# Shaping a minibinder against a bacterial prolyl isomerase

The binder covered a hydrophobic hollow on a bacterial peptidyl-prolyl cis-trans isomerase, lined with aromatic side chains and rimmed by loops rich in glycine and arginine. Binding was never measured, and all structures and outcomes here came from a model that predicts structures.

Target sequence: MKKFLVFLSTLFFASASHAEVVKTPTGLKYDNTVVGTGAEATPGQKVTVHYTGWLDQEGNKGVKFDSSVDRGTPFVFPLGAGRVIKGWDEGVAGMKEGGKRTLYIPAELGYGARGAGGAIPPNADLIFDVELIKVG

Starting binder, 82 residues: MRVEDLSPEEQEAIARIAYAVYKAHPGESPERLARRAAREARRAVRRGAGEIAGLPFSPEAVEDFKRTHPSFYRRFLEELRR

Folding the sequences together gives this model.
Amino acid sequence: MKKFLVFLSTLFFASASHAEVVKTPTGLKYDNTVVGTGAEATPGQKVTVHYTGWLDQEGNKGVKFDSSVDRGTPFVFPLGAGRVIKGWDEGVAGMKEGGKRTLYIPAELGYGARGAGGAIPPNADLIFDVELIKVG
Amino acid sequence: MRVEDLSPEEQEAIARIAYAVYKAHPGESPERLARRAAREARRAVRRGAGEIAGLPFSPEAVEDFKRTHPSFYRRFLEELRR
Repeated sequence: MKKFLVFLSTLFFASASHAEVVKTPTGLKYDNTVVGTGAEATPGQKVTVHYTGWLDQEGNKGVKFDSSVDRGTPFVFPLGAGRVIKGWDEGVAGMKEGGKRTLYIPAELGYGARGAGGAIPPNADLIFDVELIKVG
Repeated sequence: MRVEDLSPEEQEAIARIAYAVYKAHPGESPERLARRAAREARRAVRRGAGEIAGLPFSPEAVEDFKRTHPSFYRRFLEELRR
């Protein structure tokens, strides 16, 4: 009589919490590092954020070029109005108050071939950490 | 500090700073904002080009600000000279 050996393998996923990296059709990528619980940021609204920006060095934060946190003054802009780089208008939309995102912004959604002053070279990809403080 | 003595990169940087300060303090008088912006601009120029406040603003927004707020920008430049 042949014995049936049923091997019940229980697969436990002991994986680190994966960042919820979202890739959009424009080439923007973002990670909701903290999901907010307050009001949602939508185009047409004024938003108040704190941010820090770095050059993207192969997916890693490189040279820091700007920080509202270091200045102690929040950054305020009208969302979806072209008053900020395209990666911000897209990447801040849908955040909720108290939320934090890391934005991975390809150069074409940033400063493109022009760059910006001496701080952003031509064709630079950017990384921003953004905290949404307030909507409206 | 005189704007004509600044490099083109420094001139762009101080314009971004002026706009960033203007947007961050909507309840302050133009005189106080101009003084605050001048302090921040001097600090940024002395530190060099490694860090520029208000970079997330598009270049178009900064140029529009200068054109649509010429009296404030003139006051900012006057304060910067002091």

The binder laid the loop between its second and third helices across the hollow, with helices 1 and 3 along the rim. Each step made one or more swaps in the binder and was compared with the reference, the best design up to that point.

## The central loop and its flanking helices

Step 1 combined Arg16→Met, Pro56→Ile, Glu60→Ile and Asp64→Thr, and underperformed heavily in silico. The model could not place this variant with confidence. In the reference, loop residue Pro56 sat against the target's Tyr51, Phe75 and Trp88, while Asp64 on helix 3 formed a salt bridge with target Arg83. Arg16 and Glu60 made little or no contact. Disturbing both the pocket and the bridge may have been costly, but the effects could not be separated.

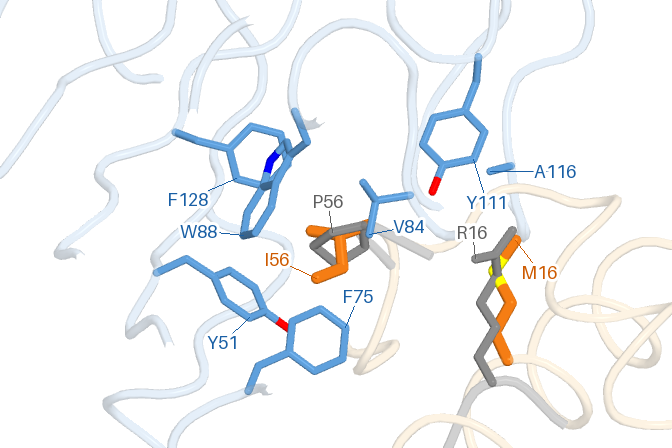
Pro56→Ile and Arg16→Met near target Tyr51, Phe75, Trp88 and Tyr111, with old side chains gray, new ones orange and target residues blue. Throughout, dashed lines are the polar contacts of just the one model drawn; the text follows the consensus of the predictions, so the two can differ.

Step 2, Glu12→Thr with Glu51→Arg, was inferior by the score. Glu12 on helix 1 had hydrogen-bonded to the backbone of target Gly117, and Glu51 had rested on target Phe65, near the like-charged Asp70. Reversing that charge looked sensible on paper, but the pair gave no reliable pose in which to check it.

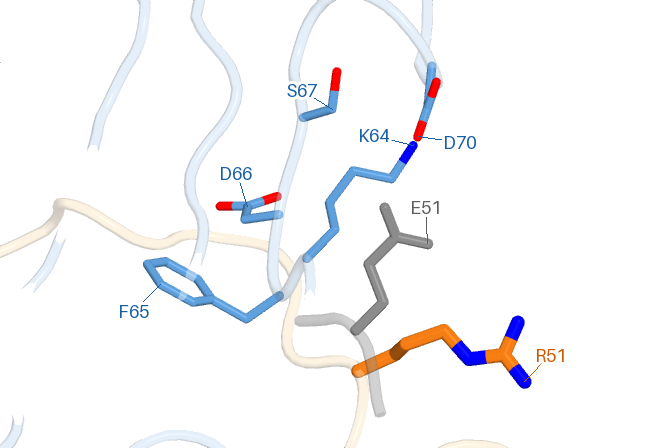
Glu51→Arg beside target Lys64, Phe65 and Asp70.

In step 3, His25→Asp and Leu55→Ile were predicted to diminish binding, and the pose became uncertain. His25 had only grazed the target. Leu55 had lain against target Phe65, Asp66 and Ile120, its backbone hydrogen-bonded to Asp66 and Tyr111. Isoleucine branches closer to the backbone than leucine, which may have strained that arrangement.

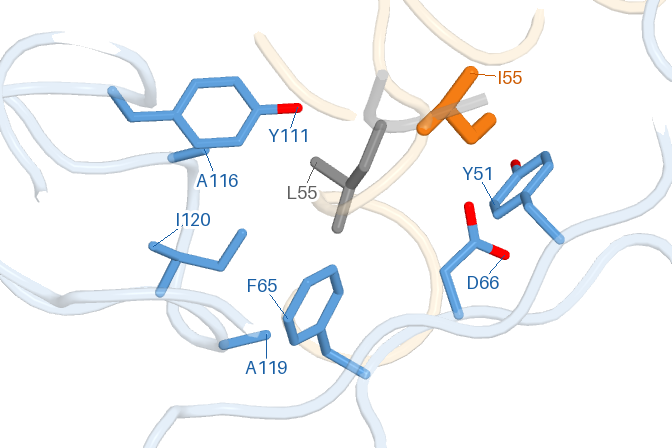
Leu55→Ile among target Phe65, Asp66, Tyr111 and Ile120.

Step 4 brought Glu12→Arg, Ala49→Val, Phe57→Gly and Ser58→Lys, and was far inferior by the score. No dependable complex emerged. Ala49 had been marginal, but glycine removed the ring that met target Phe75, and lysine put a long, positive side chain where Ser58 had hydrogen-bonded to the backbones of target Gly82 and Arg83. Either could have hurt, as could replacing Glu12.

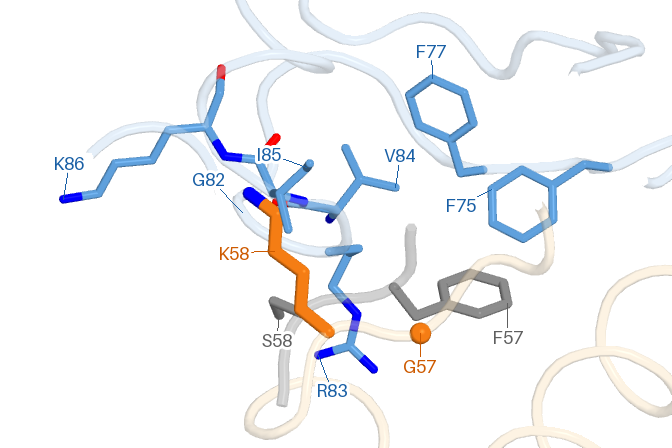
Ser58→Lys and Phe57→Gly near target Phe75, Gly82 and Arg83, with the variant laid onto the earlier design's pose.

Step 5 tested Glu40→Ile alone, which underperformed in silico and left the binder's placement in doubt. This helix 2 residue had no consistent contact with the target in the reference, so the contacts did not explain the result.

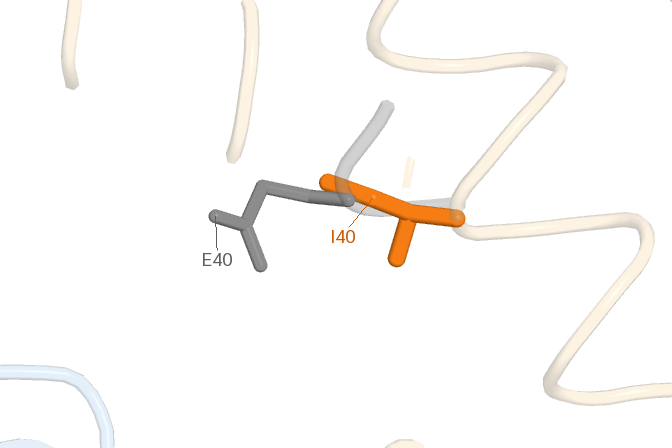
Glu40→Ile, with no target residue near enough to draw.

For step 6, Glu12→Val, Ile52→Phe, Leu55→Tyr and Phe57→Gln together were predicted to diminish binding sharply. Ile52 had touched target Ala119 and paired its backbone with Phe65. Larger rings there and at 55 may have crowded the loop, while glutamine gave up the aromatic contact with target Phe75 and valine could not supply Glu12's hydrogen bond. Without a trustworthy pose, these remained guesses.

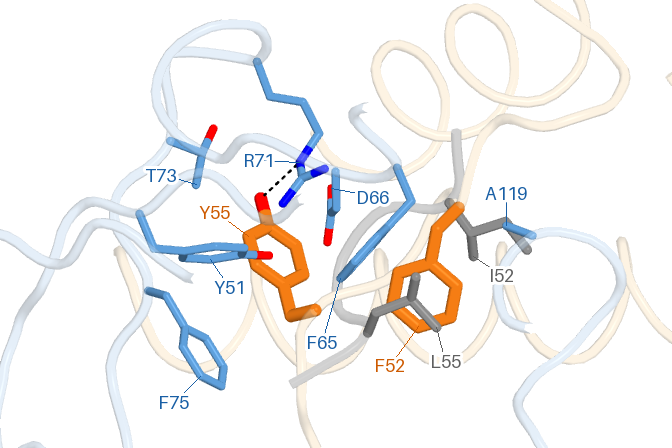
Leu55→Tyr and Ile52→Phe near target Tyr51, Phe65, Phe75 and Ala119.

## The rim around target Arg83 and Val76

Step 7 paired Pro59→Val with Ala61→Asp at the start of helix 3, and underperformed by a wide margin in silico. Pro59 had leaned on target Tyr111 and Arg114, and Ala61 on Arg83. An aspartate might have attracted that arginine, yet the model found no convincing pose. Proline often suits a helix's first turn, so its removal may have mattered too.

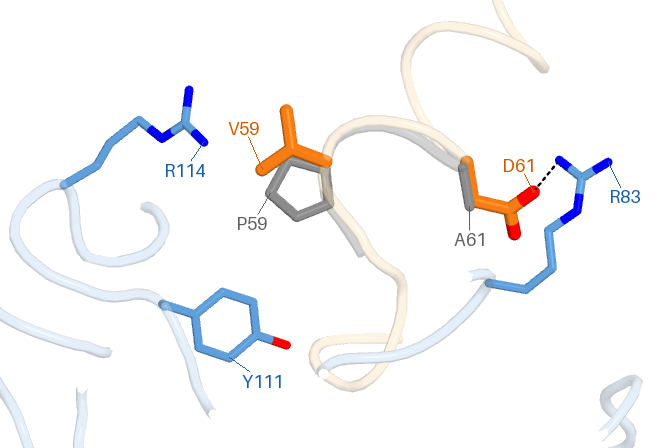
Ala61→Asp and Pro59→Val beside target Arg83, Tyr111 and Arg114.

Step 8 made Glu9→Met, Lys23→Tyr, Phe57→Ser and Ser58→Val, and outperformed the reference in silico. Val58 lost serine's hydrogen bond to target Gly82, but kept the backbone pairing with Arg83 and nestled against Arg83, Val84 and Ile85. On helix 1, Tyr23 settled onto target Val76, which lysine had only brushed, and Met9 still met Gly117. Ser57 made only faint contact.

Elsewhere, binder Glu40 gained a hydrogen bond to target Thr73, while Glu12 lost its bond and Glu51 left Phe65 and Asp70. Better nonpolar packing at 58 and 23 was a plausible cause of the gain, though neither was isolated. All four swaps went forward.

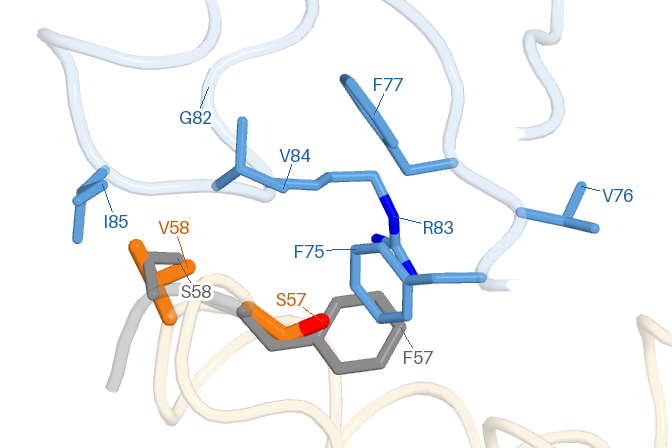
Ser58→Val and Phe57→Ser near target Phe75, Arg83, Val84 and Ile85.

Step 9, Gln11→Leu plus Tyr23→Met, was superior by the score and became the reference. Methionine covered target Val76 as tyrosine had, so that contact needed no ring. Position 11 stayed clear of the target, and binder Leu55 stopped packing against target Asp66. The contacts offered no clear reason for the gain.

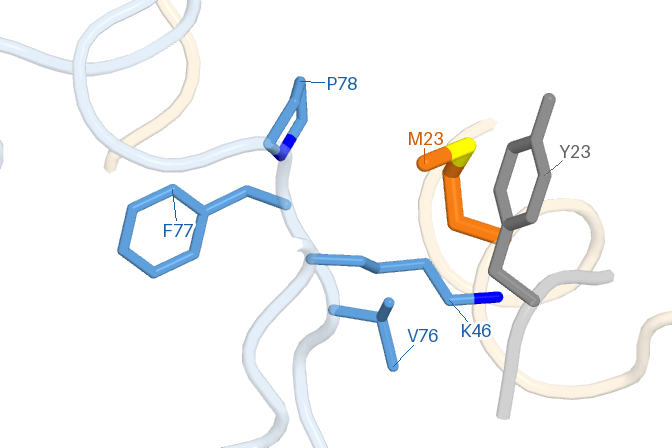
Tyr23→Met beside target Val76, Phe77 and Pro78.

In step 10, Met9→Glu and Ser57→Phe were predicted to boost binding, and both reversions were kept. Phe57 lay against target Phe75 and Val84, which serine had hardly reached, and binder Ala20 also closed onto Phe75. Glu9 retained the contact with target Gly117 but not Gly118. The Glu40 hydrogen bond and Pro56's contact with target Phe128 dropped out. The restored ring seemed the likelier contributor, suggesting that step 8 had gained despite its serine.

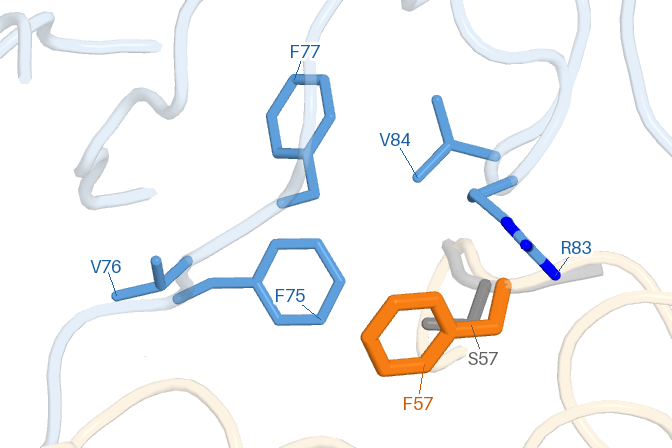
Ser57→Phe near target Phe75, Arg83 and Val84.

Step 11, Pro26→Gln, came out about level by the score, so the reference stood. Proline in this loop had made no lasting contact, and glutamine merely skimmed target Lys46, consistent with a position outside the working interface.

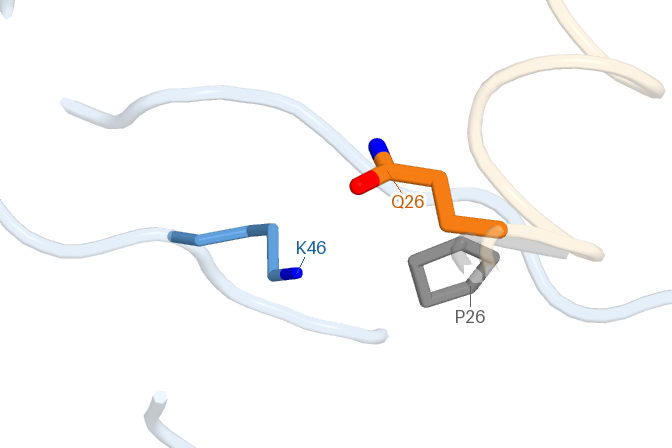
Pro26→Gln near target Lys46.

Step 12 introduced Glu9→Asp, Phe57→His, Ala61→Asp and Asp64→Val, and was predicted to diminish binding greatly. The model lost confidence in the complex. Valine could not preserve Asp64's salt bridge to target Arg83, and a new acid at 61 did not rescue the design. Histidine also offered a smaller, more polar ring to target Phe75 and Val84, and Asp9 had less reach toward Gly117.

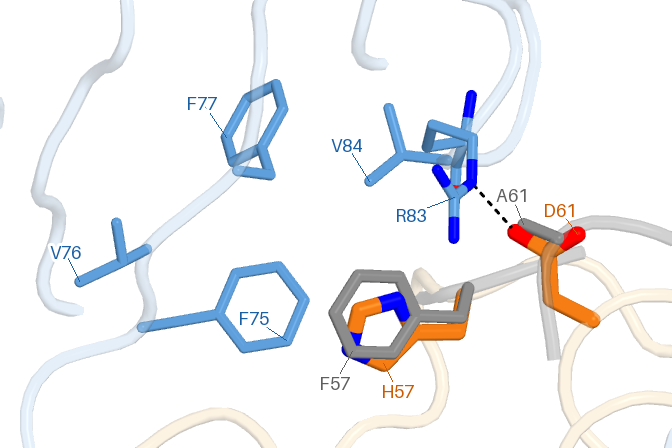
Phe57→His and Ala61→Asp near target Phe75, Arg83 and Val84.

## The aromatic pocket and its edges

Step 13, Leu55→Val with Phe57→Glu, was markedly inferior by the score and yielded no secure pose. Both original side chains had been resting on target Phe75. Shortening one and charging the other probably stripped nonpolar cover from that ring.

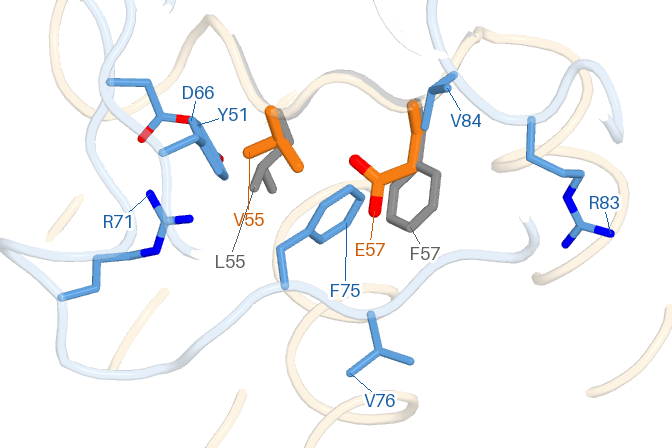
Leu55→Val and Phe57→Glu around target Phe75, Asp66 and Val84.

With Phe57→Pro and Val58→Ile, step 14 underperformed severely in silico. Proline removed the aromatic ring and constrained the backbone next to Val58's pairing with target Arg83, while isoleucine added bulk against Val84 and Ile85. The pose was too uncertain to show which mattered.

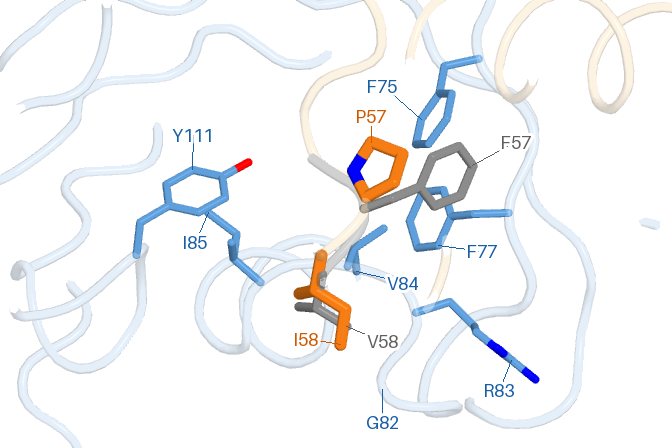
Val58→Ile and Phe57→Pro near target Phe75, Arg83, Val84 and Ile85.

Step 15 tried Pro56→Ile by itself, which was predicted to diminish binding. Isoleucine kept the contacts with target Tyr51, Phe75 and Trp88 and the backbone bond to Ile85, and also reached Val84 and Phe128. Binder Phe57 picked up target Phe77 and Arg83, while Ala20 left Phe75. Wider contact thus did not mean a better design. Proline's compact, rigid ring probably suited the pocket better, as might be expected of an enzyme that acts on proline.

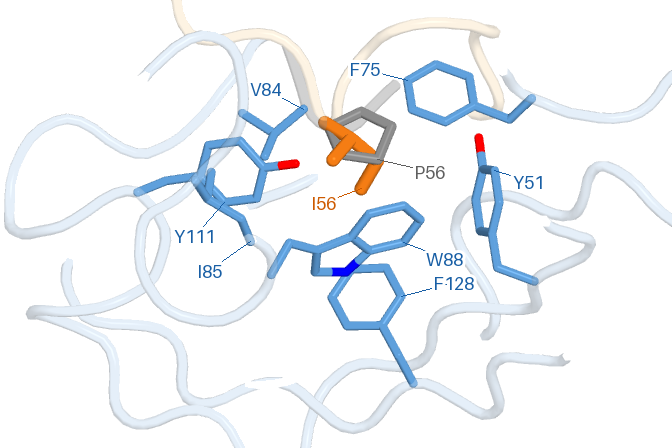
Pro56→Ile among target Tyr51, Phe75, Val84, Trp88 and Phe128.

Step 16, the single swap Leu55→Pro, outperformed the reference in silico and replaced it. The backbone hydrogen bonds to target Asp66 and Tyr111 disappeared, but proline stayed on Phe75 and added Arg71. Binder Glu40 formed a salt bridge with that arginine, Glu12 regained its bond to target Gly117, and Glu9 reached Gly118, although Phe57 left Val84. Consecutive prolines may have held the loop in a shape that seated the helices better, something the other replacements at 55 could not offer.

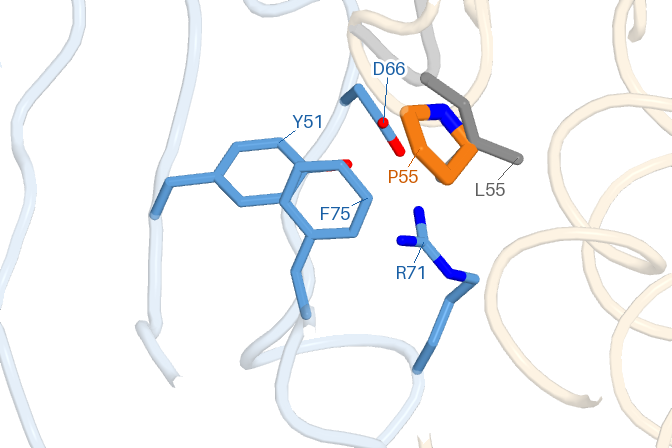
Leu55→Pro near target Tyr51, Asp66, Arg71 and Phe75.

In step 17, Glu40→Trp and Glu51→Tyr proved inferior by the score. Tryptophan still lay against target Arg71 but gave up the salt bridge and a hydrogen bond to Thr73. Position 51 remained peripheral. Binder Phe57 recovered target Val84, but Glu12's bond to Gly117, Ala53's backbone bond to Phe65 and Pro55's contact with Arg71 all went. Losing the acid at 40 was a plausible cause, in keeping with step 5.

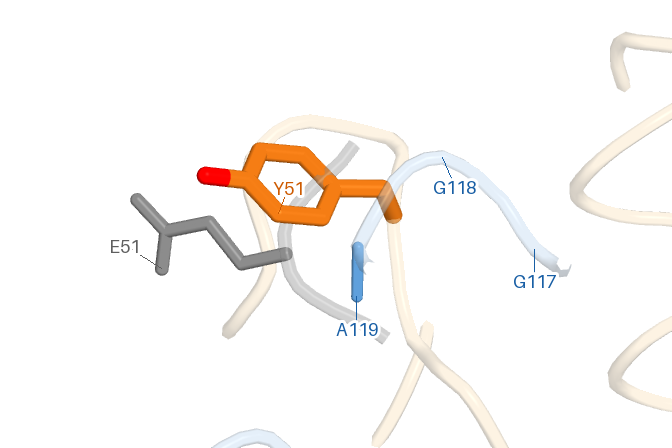
Glu51→Tyr near target Gly117, Gly118 and Ala119, with the old binder laid onto the new pose.

Step 18 joined Ala24→Tyr to Gly54→Asn and was predicted to diminish binding substantially. Both original residues had made only glancing contact. Tyr24 now spread over target Val76, Phe77 and Pro78, and the Asn54 backbone hydrogen-bonded to Asp66. However, binder Ala20 came off Phe75, Met23 came off Val76, and Glu40 lost its salt bridge. The tyrosine may have wedged helix 1 away, or the loop may have needed glycine's flexibility.

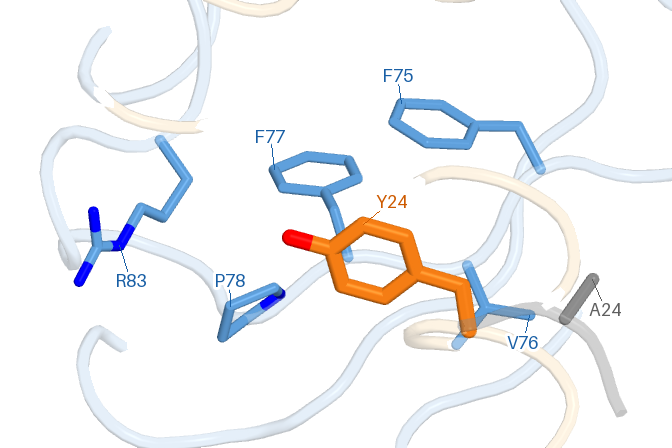
Ala24→Tyr near target Val76, Phe77 and Pro78, with the old binder laid onto the new pose.

## The whole interface

The best design was the one from step 16, carrying Gln11→Leu, Lys23→Met, Leu55→Pro and Ser58→Val. It was far superior to the start by the score, with a confidently predicted interface.

Final binder: MRVEDLSPEELEAIARIAYAVYMAHPGESPERLARRAAREARRAVRRGAGEIAGPPFVPEAVEDFKRTHPSFYRRFLEELRR

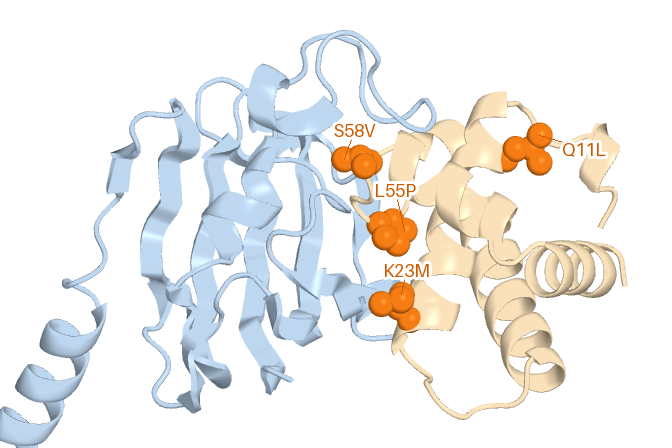
The final complex, target pale blue and binder pale orange, with side chains that differ from the start shown as orange spheres.

The predictions favored a rigid, nonpolar core at binder positions 55 to 58. Pro55 lay on target Arg71 and Phe75, Pro56 filled the pocket of Tyr51, Phe75 and Trp88, Phe57 covered Phe75 and Arg83, and Val58 fitted against Arg83, Val84 and Ile85. Backbone hydrogen bonds from binder residues 53, 56 and 58 pinned the loop to the target. The two prolines had the most direct support, since each position was tested alone.

Around that core, the favored design used small or flexible nonpolar side chains, with Ala20 on target Phe75 and Met23 on Val76. Acids faced the target's arginines: Glu12 with Arg114, Glu40 with Arg71 and Asp64 with Arg83.

The predictions argued against isoleucine at 56 or 40. Less certainly, because the swaps came in groups, they disfavored losing the ring at 57, removing the acids at 12 or 64, altering Pro59 and Ala61, or adding bulk at 24 and 54. New contacts were a poor trade when established ones were lost with them.